Q: The target is the ribonuclease P protein component from Gammaproteobacteria.

Its sequence: MLTPKNFSFVFDKAIPAVSNHITILARHNELETARLGITVPKKKVKNATDRNTIKRIIRESFRLRRHQLPNVDIIVIAKQGIGQLDNQEMVVQLEKLWRKLTNRCNQSAS

The starting minibinder: DEEEEEEEEKEEMKRDFVEIMYNIADIAEDIIEEMKKAGDKEDDKKIAELARIAKQMRELANNPDKTDMEDFHDLMSRFGKAYMKFMQ

Computed backbone of the complex, before any changes:
Amino acid sequence: MLTPKNFSFVFDKAIPAVSNHITILARHNELETARLGITVPKKKVKNATDRNTIKRIIRESFRLRRHQLPNVDIIVIAKQGIGQLDNQEMVVQLEKLWRKLTNRCNQSAS
Amino acid sequence: DEEEEEEEEKEEMKRDFVEIMYNIADIAEDIIEEMKKAGDKEDDKKIAELARIAKQMRELANNPDKTDMEDFHDLMSRFGKAYMKFMQ
Repeated sequence: MLTPKNFSFVFDKAIPAVSNHITILARHNELETARLGITVPKKKVKNATDRNTIKRIIRESFRLRRHQLPNVDIIVIAKQGIGQLDNQEMVVQLEKLWRKLTNRCNQSAS
Repeated sequence: DEEEEEEEEKEEMKRDFVEIMYNIADIAEDIIEEMKKAGDKEDDKKIAELARIAKQMRELANNPDKTDMEDFHDLMSRFGKAYMKFMQ
């Protein structure tokens, strides 16, 4: 999991990927794996159980994709309306975002 | 056409940065609201810095044609430094 210092690291030179309900920021790290940080703002999702469910879905999607991701530190930020998505809609958005992020990270390396 | 595809990707990334500026400005304002509730006078300087960052992010997002990518990165860096100081 990312620490506050790791969050600052990503913000400093982020590569973005955005959907209607999810923002992803990423930055190449010096590790052999991707790492994940998640922010689900209380103002966007007021119910704590819903925030925990959203975090769980994001973590599982990341876990399944992790081996295909570049070596980046990742911040996932939930946006307005995410609490209205069913689980499958959220997974579909996440999968598109992982692909967009990977393409952008690979283009920045070339 | 490879050149046309590259230019479309740059424009999409710029639109994504515009949206991120609004998103992070909202986060900064949420942090300001929490600091004001705490009522610590030592936070006044931190509140002012976050408010300036949020305002500048919205201004850049509102004027994307006059903004280059380095301007977005500079504001992101300033927010990141502030975030680290406030979340420790």

A: Every structure and binding outcome here is predicted, not measured.

Q: Is the binder predicted to be worse after the replacements Asp16Ser and Glu19Phe?

A: Yes, it is predicted to bind worse, so the starting design stays. In the binder's first helix, Asp16 lies against target Pro16 and Val18 and forms salt bridges with Lys100 and Arg104. Binder Glu19 touches target Val18 and pairs with Lys79. The variant cannot be placed reliably on the target. Losing acids that face basic residues is a plausible cause, but neither replacement is isolated.

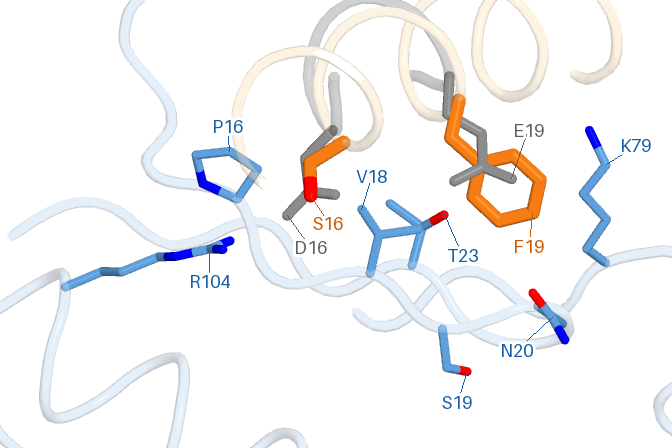
Asp16Ser and Glu19Phe near target Val18, Lys79 and Arg104, with old side chains gray, new ones orange and target residues blue. Only one of the repeated predictions is pictured each time, with dashes for its possible hydrogen bonds; only those that persist from model to model count as bonds in the text.

Q: Are Glu9Leu and Asp16Asn harmful or helpful to the complex?

A: Harmful, by prediction, and both are dropped. Binder Glu9, like Asp16, pairs with target Arg104. Leucine cannot form a salt bridge, and asparagine keeps aspartate's shape without its charge. No dependable binding arrangement emerges, which again suggests that this basic patch favors acidic partners.

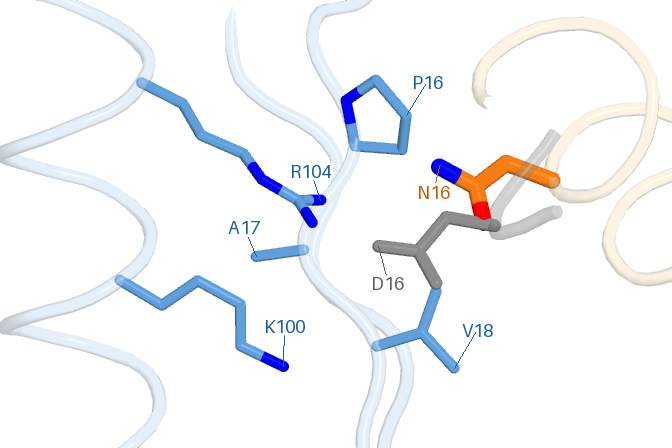
Asp16Asn beside target Pro16, Val18, Lys100 and Arg104.

Q: Does the variant with Glu9Asp and Met76Phe bind less well than the best design so far?

A: No, it is expected to bind about as well, and is not kept. The shorter binder Asp9 still reaches target Arg104. In the binder's third helix, Met76 rests on target Phe11 and Leu25, whereas Phe76 meets Phe11 and Ala14. Binder His73 gains contacts while Asp16, Ile24 and Ile27 lose some, so the effects may cancel.

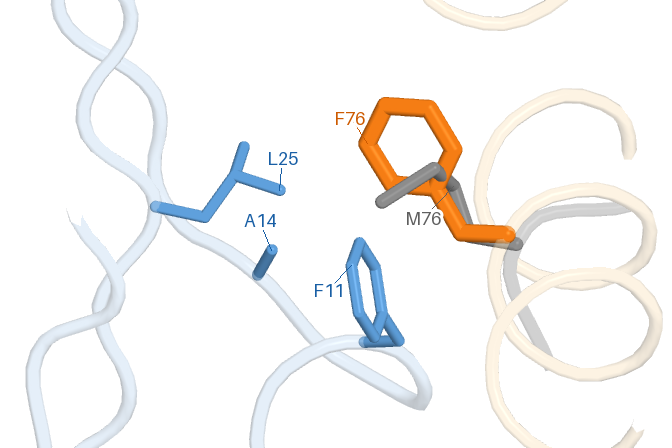
Met76Phe with target Phe11, Ala14 and Leu25.

Q: Should Asp16Ile and Ile24Arg go forward into affinity maturation?

A: No; they seem to undermine predicted binding severely, leaving no trustworthy placement. Binder position 16 loses the charge that pairs with target Lys100 and Arg104, while a charged arginine replaces the isoleucine touching target Phe11. Either mismatch could be responsible.

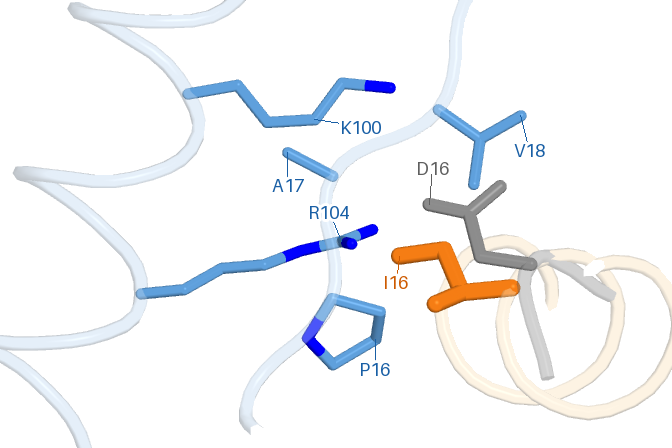
Asp16Ile, laid onto the earlier design's pose, near target Pro16, Val18, Lys100 and Arg104.

Q: Is complex formation favored or disfavored by Ile20Tyr with Phe79Met?

A: Strongly disfavored in the prediction, so neither stays. Binder Ile20 nestles among target Pro16, Val18, Thr23 and Leu25, and binder Phe79 leans on target Phe11. The variant has no convincing docked position. Tyrosine may be too bulky for that site, though losing the ring at 79 could also contribute.

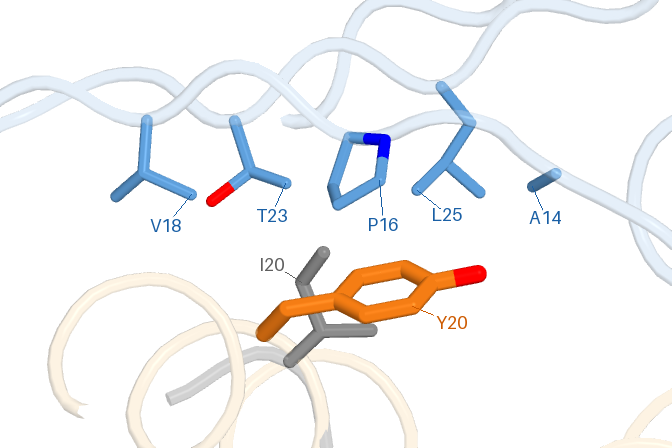
Ile20Tyr among target Pro16, Val18, Thr23 and Leu25.

Q: Is the Glu12Gln variant expected to keep, gain or lose binding?

A: It is expected to keep it, and the best design so far is unchanged. Binder Glu12 pairs with target Lys100, whereas glutamine only grazes Arg104. New contacts appear further along the helix, including binder Glu29 with target Lys43. The original salt bridge seems dispensable, or its loss is offset.

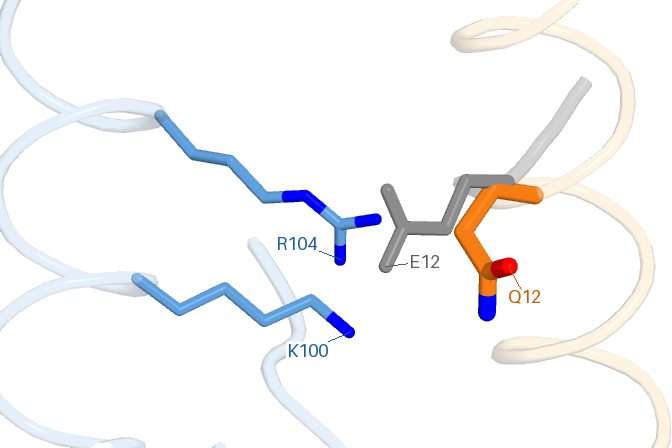
Glu12Gln near target Lys100 and Arg104.

Q: Do Phe17Gly and Ile27Pro make a worse binder than the best design so far?

A: Yes, predicted binding is far worse, and they are discarded. Binder Phe17 covers target Pro16 and binder Ile27 meets target Ile77, but the variant's placement is uncertain. Glycine removes a large nonpolar side chain and proline interrupts backbone hydrogen bonding, so both the interface and the first helix itself may suffer.

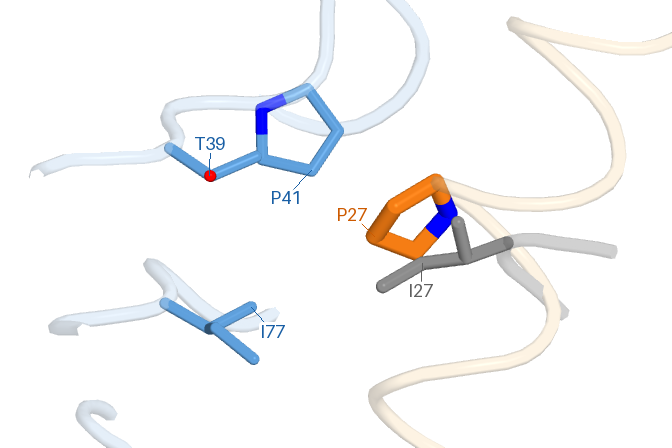
Ile27Pro beside target Thr39, Pro41 and Ile77.

Q: Does Asn23Lys harm or help the complex?

A: It harms the modelled complex and is left out. Binder Asn23 hydrogen-bonds to target Thr23 and lies against Lys79. With lysine there, no reliable arrangement is found. A positive charge so near target Lys79 may be repelled.

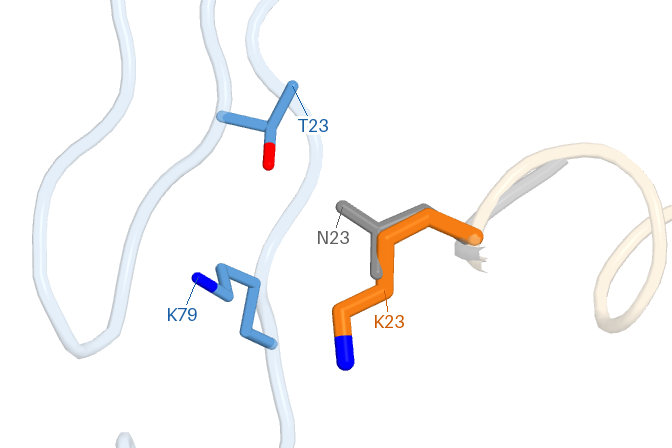
Asn23Lys with target Thr23 and Lys79.

Q: Does Glu12Gln combined with Glu33Gly bind less well than the best design so far?

A: No, computed binding is about the same, and the pair is not adopted. Binder Gln12 again gives up target Lys100 and just brushes Arg104. Binder Glu33 hardly reaches target Lys43 and glycine makes no lasting contact, so there is probably little to lose at 33.

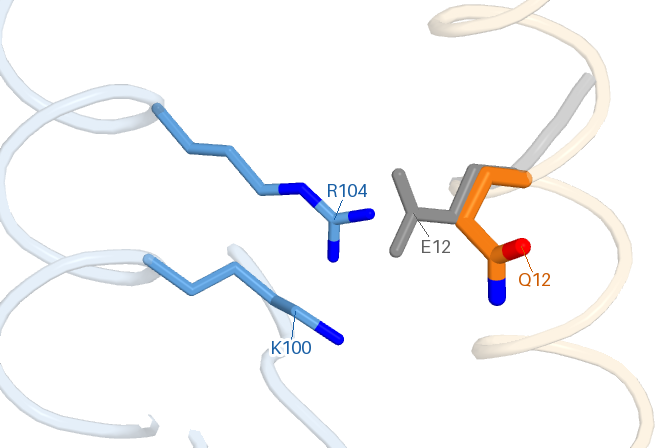
Glu12Gln beside target Lys100 and Arg104.

Q: Do Glu12Pro and Phe79Ser belong in affinity maturation?

A: They are optional; predicted binding seems unaffected, and they are not carried forward. Binder Pro12 loses the bridge to target Lys100, and binder Ser79 only skims target Phe11, where phenylalanine made close contact. Binder Ile27, Gly80 and Tyr83 lose contacts too. The contacts do not explain this tolerance, but it hints that Ile20Tyr was the larger problem when paired with Phe79Met.

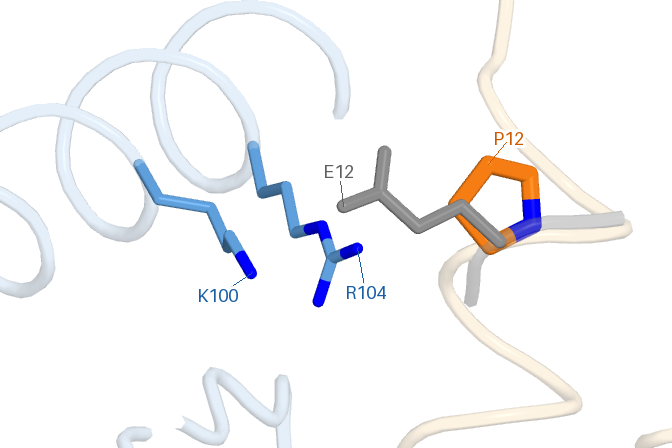
Glu12Pro near target Lys100 and Arg104.

Q: Do Asp26Ser and Glu33Gln favor or disfavor complex formation?

A: Neither, in the prediction, so the starting design stands. Binder Asp26 forms a salt bridge with target Lys44, and serine substitutes a hydrogen bond, which may suffice. Binder position 33 loses its faint touch on target Lys43, and binder Ile27 comes away from target Ile77.

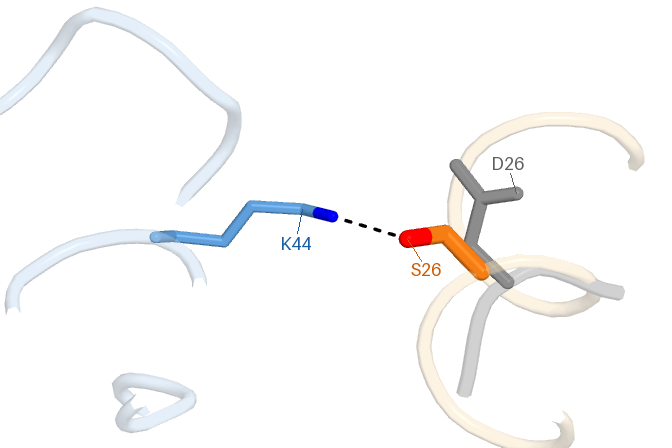
Asp26Ser with target Lys44.

Q: Would Asn23Leu be expected to keep, gain or lose binding?

A: A large gain is expected, and this becomes the best design so far. Binder Leu23 gives up asparagine's hydrogen bond but fits against target Thr23, Ile77 and Lys79. The threonine methyl, the isoleucine and the lysine's hydrocarbon stem probably form a nonpolar seat, which would suit leucine and not the lysine tried earlier. Binder Tyr83 also gains a hydrogen bond to target Thr39, although binder Met13, Asp16 and Ile20 lose some contact.

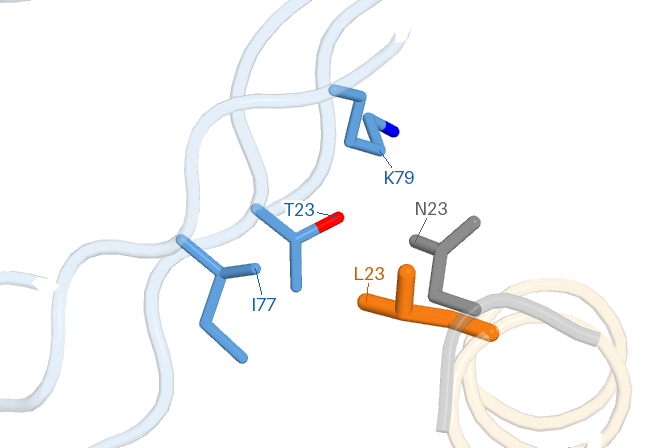
Asn23Leu among target Thr23, Ile77 and Lys79.

Q: Is this new design a worse binder after Ile27Tyr and Ala51Lys?

A: Yes, it is predicted to bind worse, so both are set aside. Binder Ile27 sits against target Ile77, whereas tyrosine touches and hydrogen-bonds to target Thr39. That may be a poor trade. Position 51, in the binder's second helix, has no steady target contact either way, though it could affect the fold.

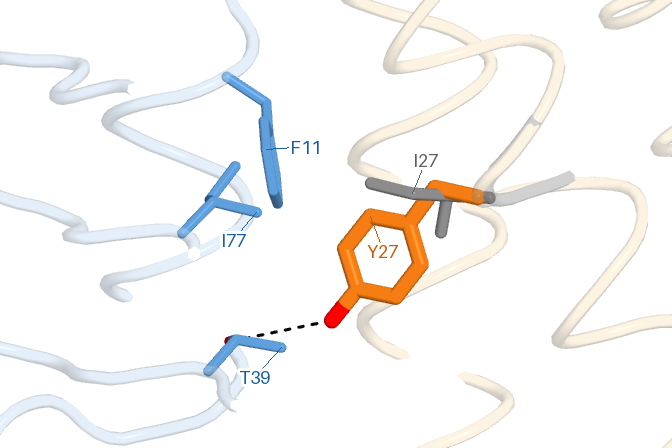
Ile27Tyr near target Phe11, Thr39 and Ile77.

Q: Is Ile27Tyr harmful or helpful when paired with Lys41Pro?

A: The pair is predicted to be harmful and is not kept. Binder Tyr27 now lies on target Pro41 and Ile77, and binder Tyr83 loses its bond to target Thr39. Binder position 41 stays off the interface, though proline could disturb its helix. Both trials suggest tyrosine fits poorly at 27, but neither tests it alone.

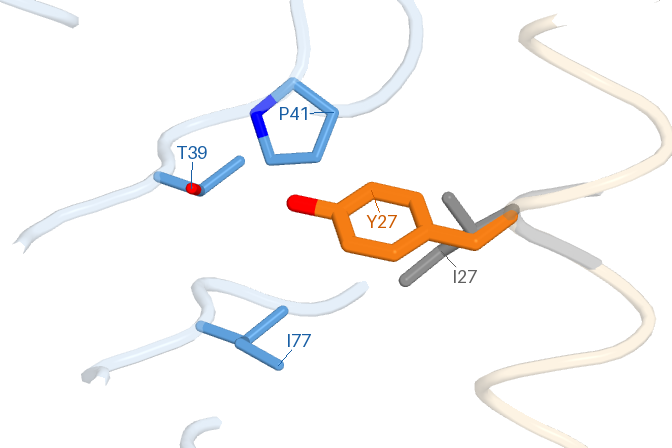
Ile27Tyr beside target Thr39, Pro41 and Ile77.

Q: Does the variant with Ala28Ser and Met84Ala bind less well than the best design so far?

A: No, it is predicted to bind better, and both replacements join Leu23. Binder Met84 spreads over target Pro4, Lys5 and Ser8, while alanine touches only Pro4. Binder position 28 has no lasting target contact before or after. Binder Asp16 also loses touch with target Pro16, and binder Ile24 with target Phe11. These losses do not explain the gain, and neither replacement can take sole credit.

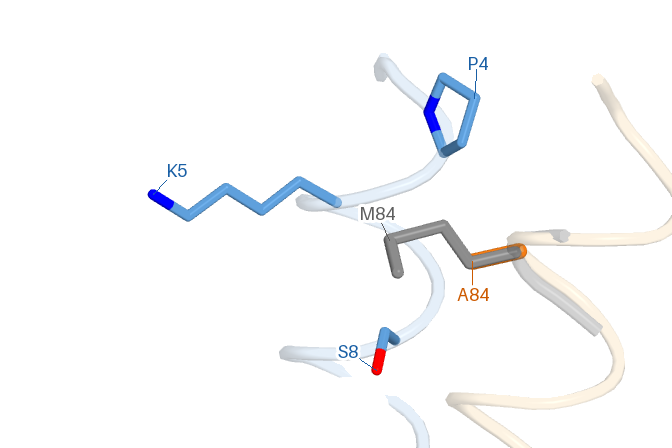
Met84Ala with target Pro4, Lys5 and Ser8.

Q: Should Tyr83Phe go into affinity maturation?

A: No; it seems to weaken the computed binding. Either ring at binder position 83 contacts target Phe7 and Phe11, but only tyrosine hydrogen-bonds to target Thr39. Since the hydroxyl is the sole difference, that bond probably matters.

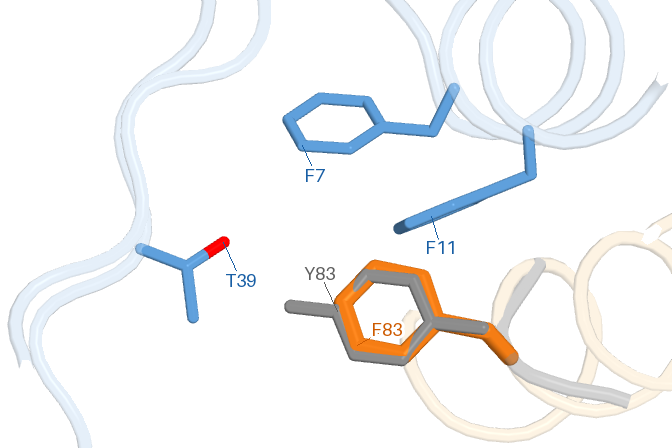
Tyr83Phe beside target Phe7, Phe11 and Thr39.

Q: Is complex formation favored or disfavored by Met13Leu?

A: Neither; it is predicted to be about the same, and the best design so far stays. Binder Met13 rests against target Arg104. Leucine keeps that contact and adds target Pro16, apparently too small a change to matter alone.

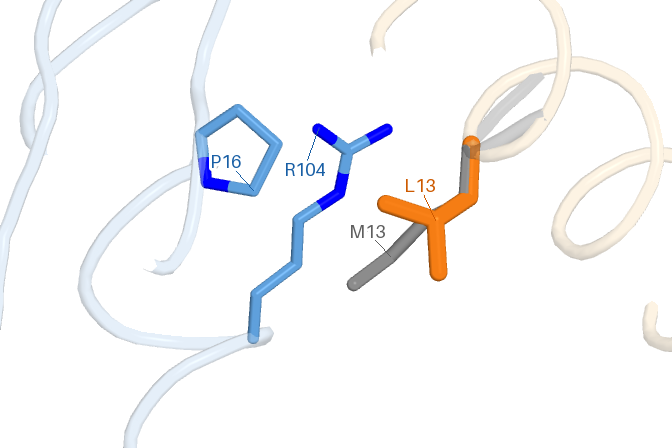
Met13Leu with target Pro16 and Arg104.

Q: Is Met13Leu together with Ile20Val expected to keep, gain or lose binding?

A: It is expected to gain, and both are kept. Binder Leu13 again meets target Pro16 and Arg104, and binder Val20 retains isoleucine's contacts with target Pro16 and Leu25. Binder Asp16 gains a hydrogen bond to the backbone of target Val18 and recovers its bridge to Lys100, while binder Ile24 returns to target Phe11. Since Met13Leu alone is neutral, valine appears to make the difference, at least alongside Leu13. Its smaller size may let the helix settle closer.

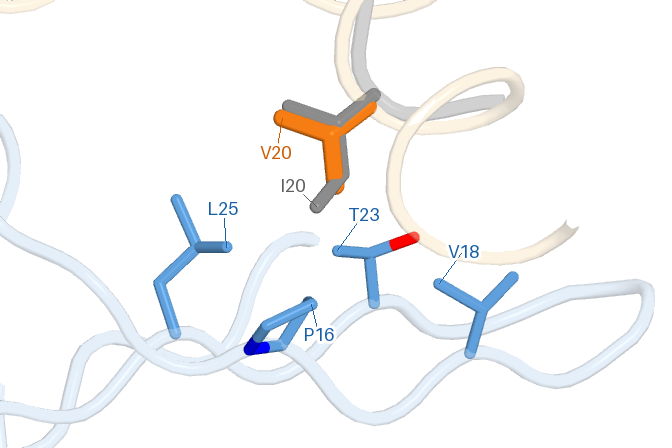
Ile20Val among target Pro16, Val18, Thr23 and Leu25.

Q: Which design is best overall?

A: The one carrying Met13Leu, Ile20Val, Asn23Leu, Ala28Ser and Met84Ala. It is predicted to bind far better than the start, with a confidently modelled interface.

Its sequence: DEEEEEEEEKEELKRDFVEVMYLIADISEDIIEEMKKAGDKEDDKKIAELARIAKQMRELANNPDKTDMEDFHDLMSRFGKAYAKFMQ

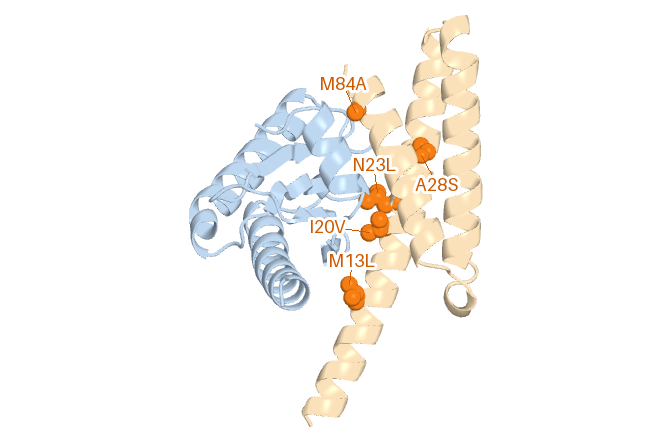
The whole final complex, with the target pale blue, the binder pale orange and side chains that differ from the start as orange spheres.

Q: What does this target want from a binder?

A: The predictions favor modestly sized nonpolar side chains along the binder's first helix: valine at 20 against target Pro16 and Leu25, isoleucine at 27 against target Ile77, and above all leucine at 23 against target Thr23, Ile77 and Lys79. Acids flank this strip. Binder Asp16, facing target Lys100 and Arg104, looks worth keeping, though it is never replaced alone. The charges at binder positions 12, 26 and 33 appear optional.

On the third helix, they favor tyrosine at 83, with its ring on target Phe7 and Phe11 and its hydroxyl at Thr39. Alanine at binder position 84 does well together with serine at 28, while 76 and 79 tolerate some change.

They disfavor lysine at binder position 23 and losing the hydroxyl at 83. With less certainty, since these come from paired replacements, they also argue against removing the acid at 16, tyrosine at 20 or 27, arginine at 24, glycine at 17 and proline at 27.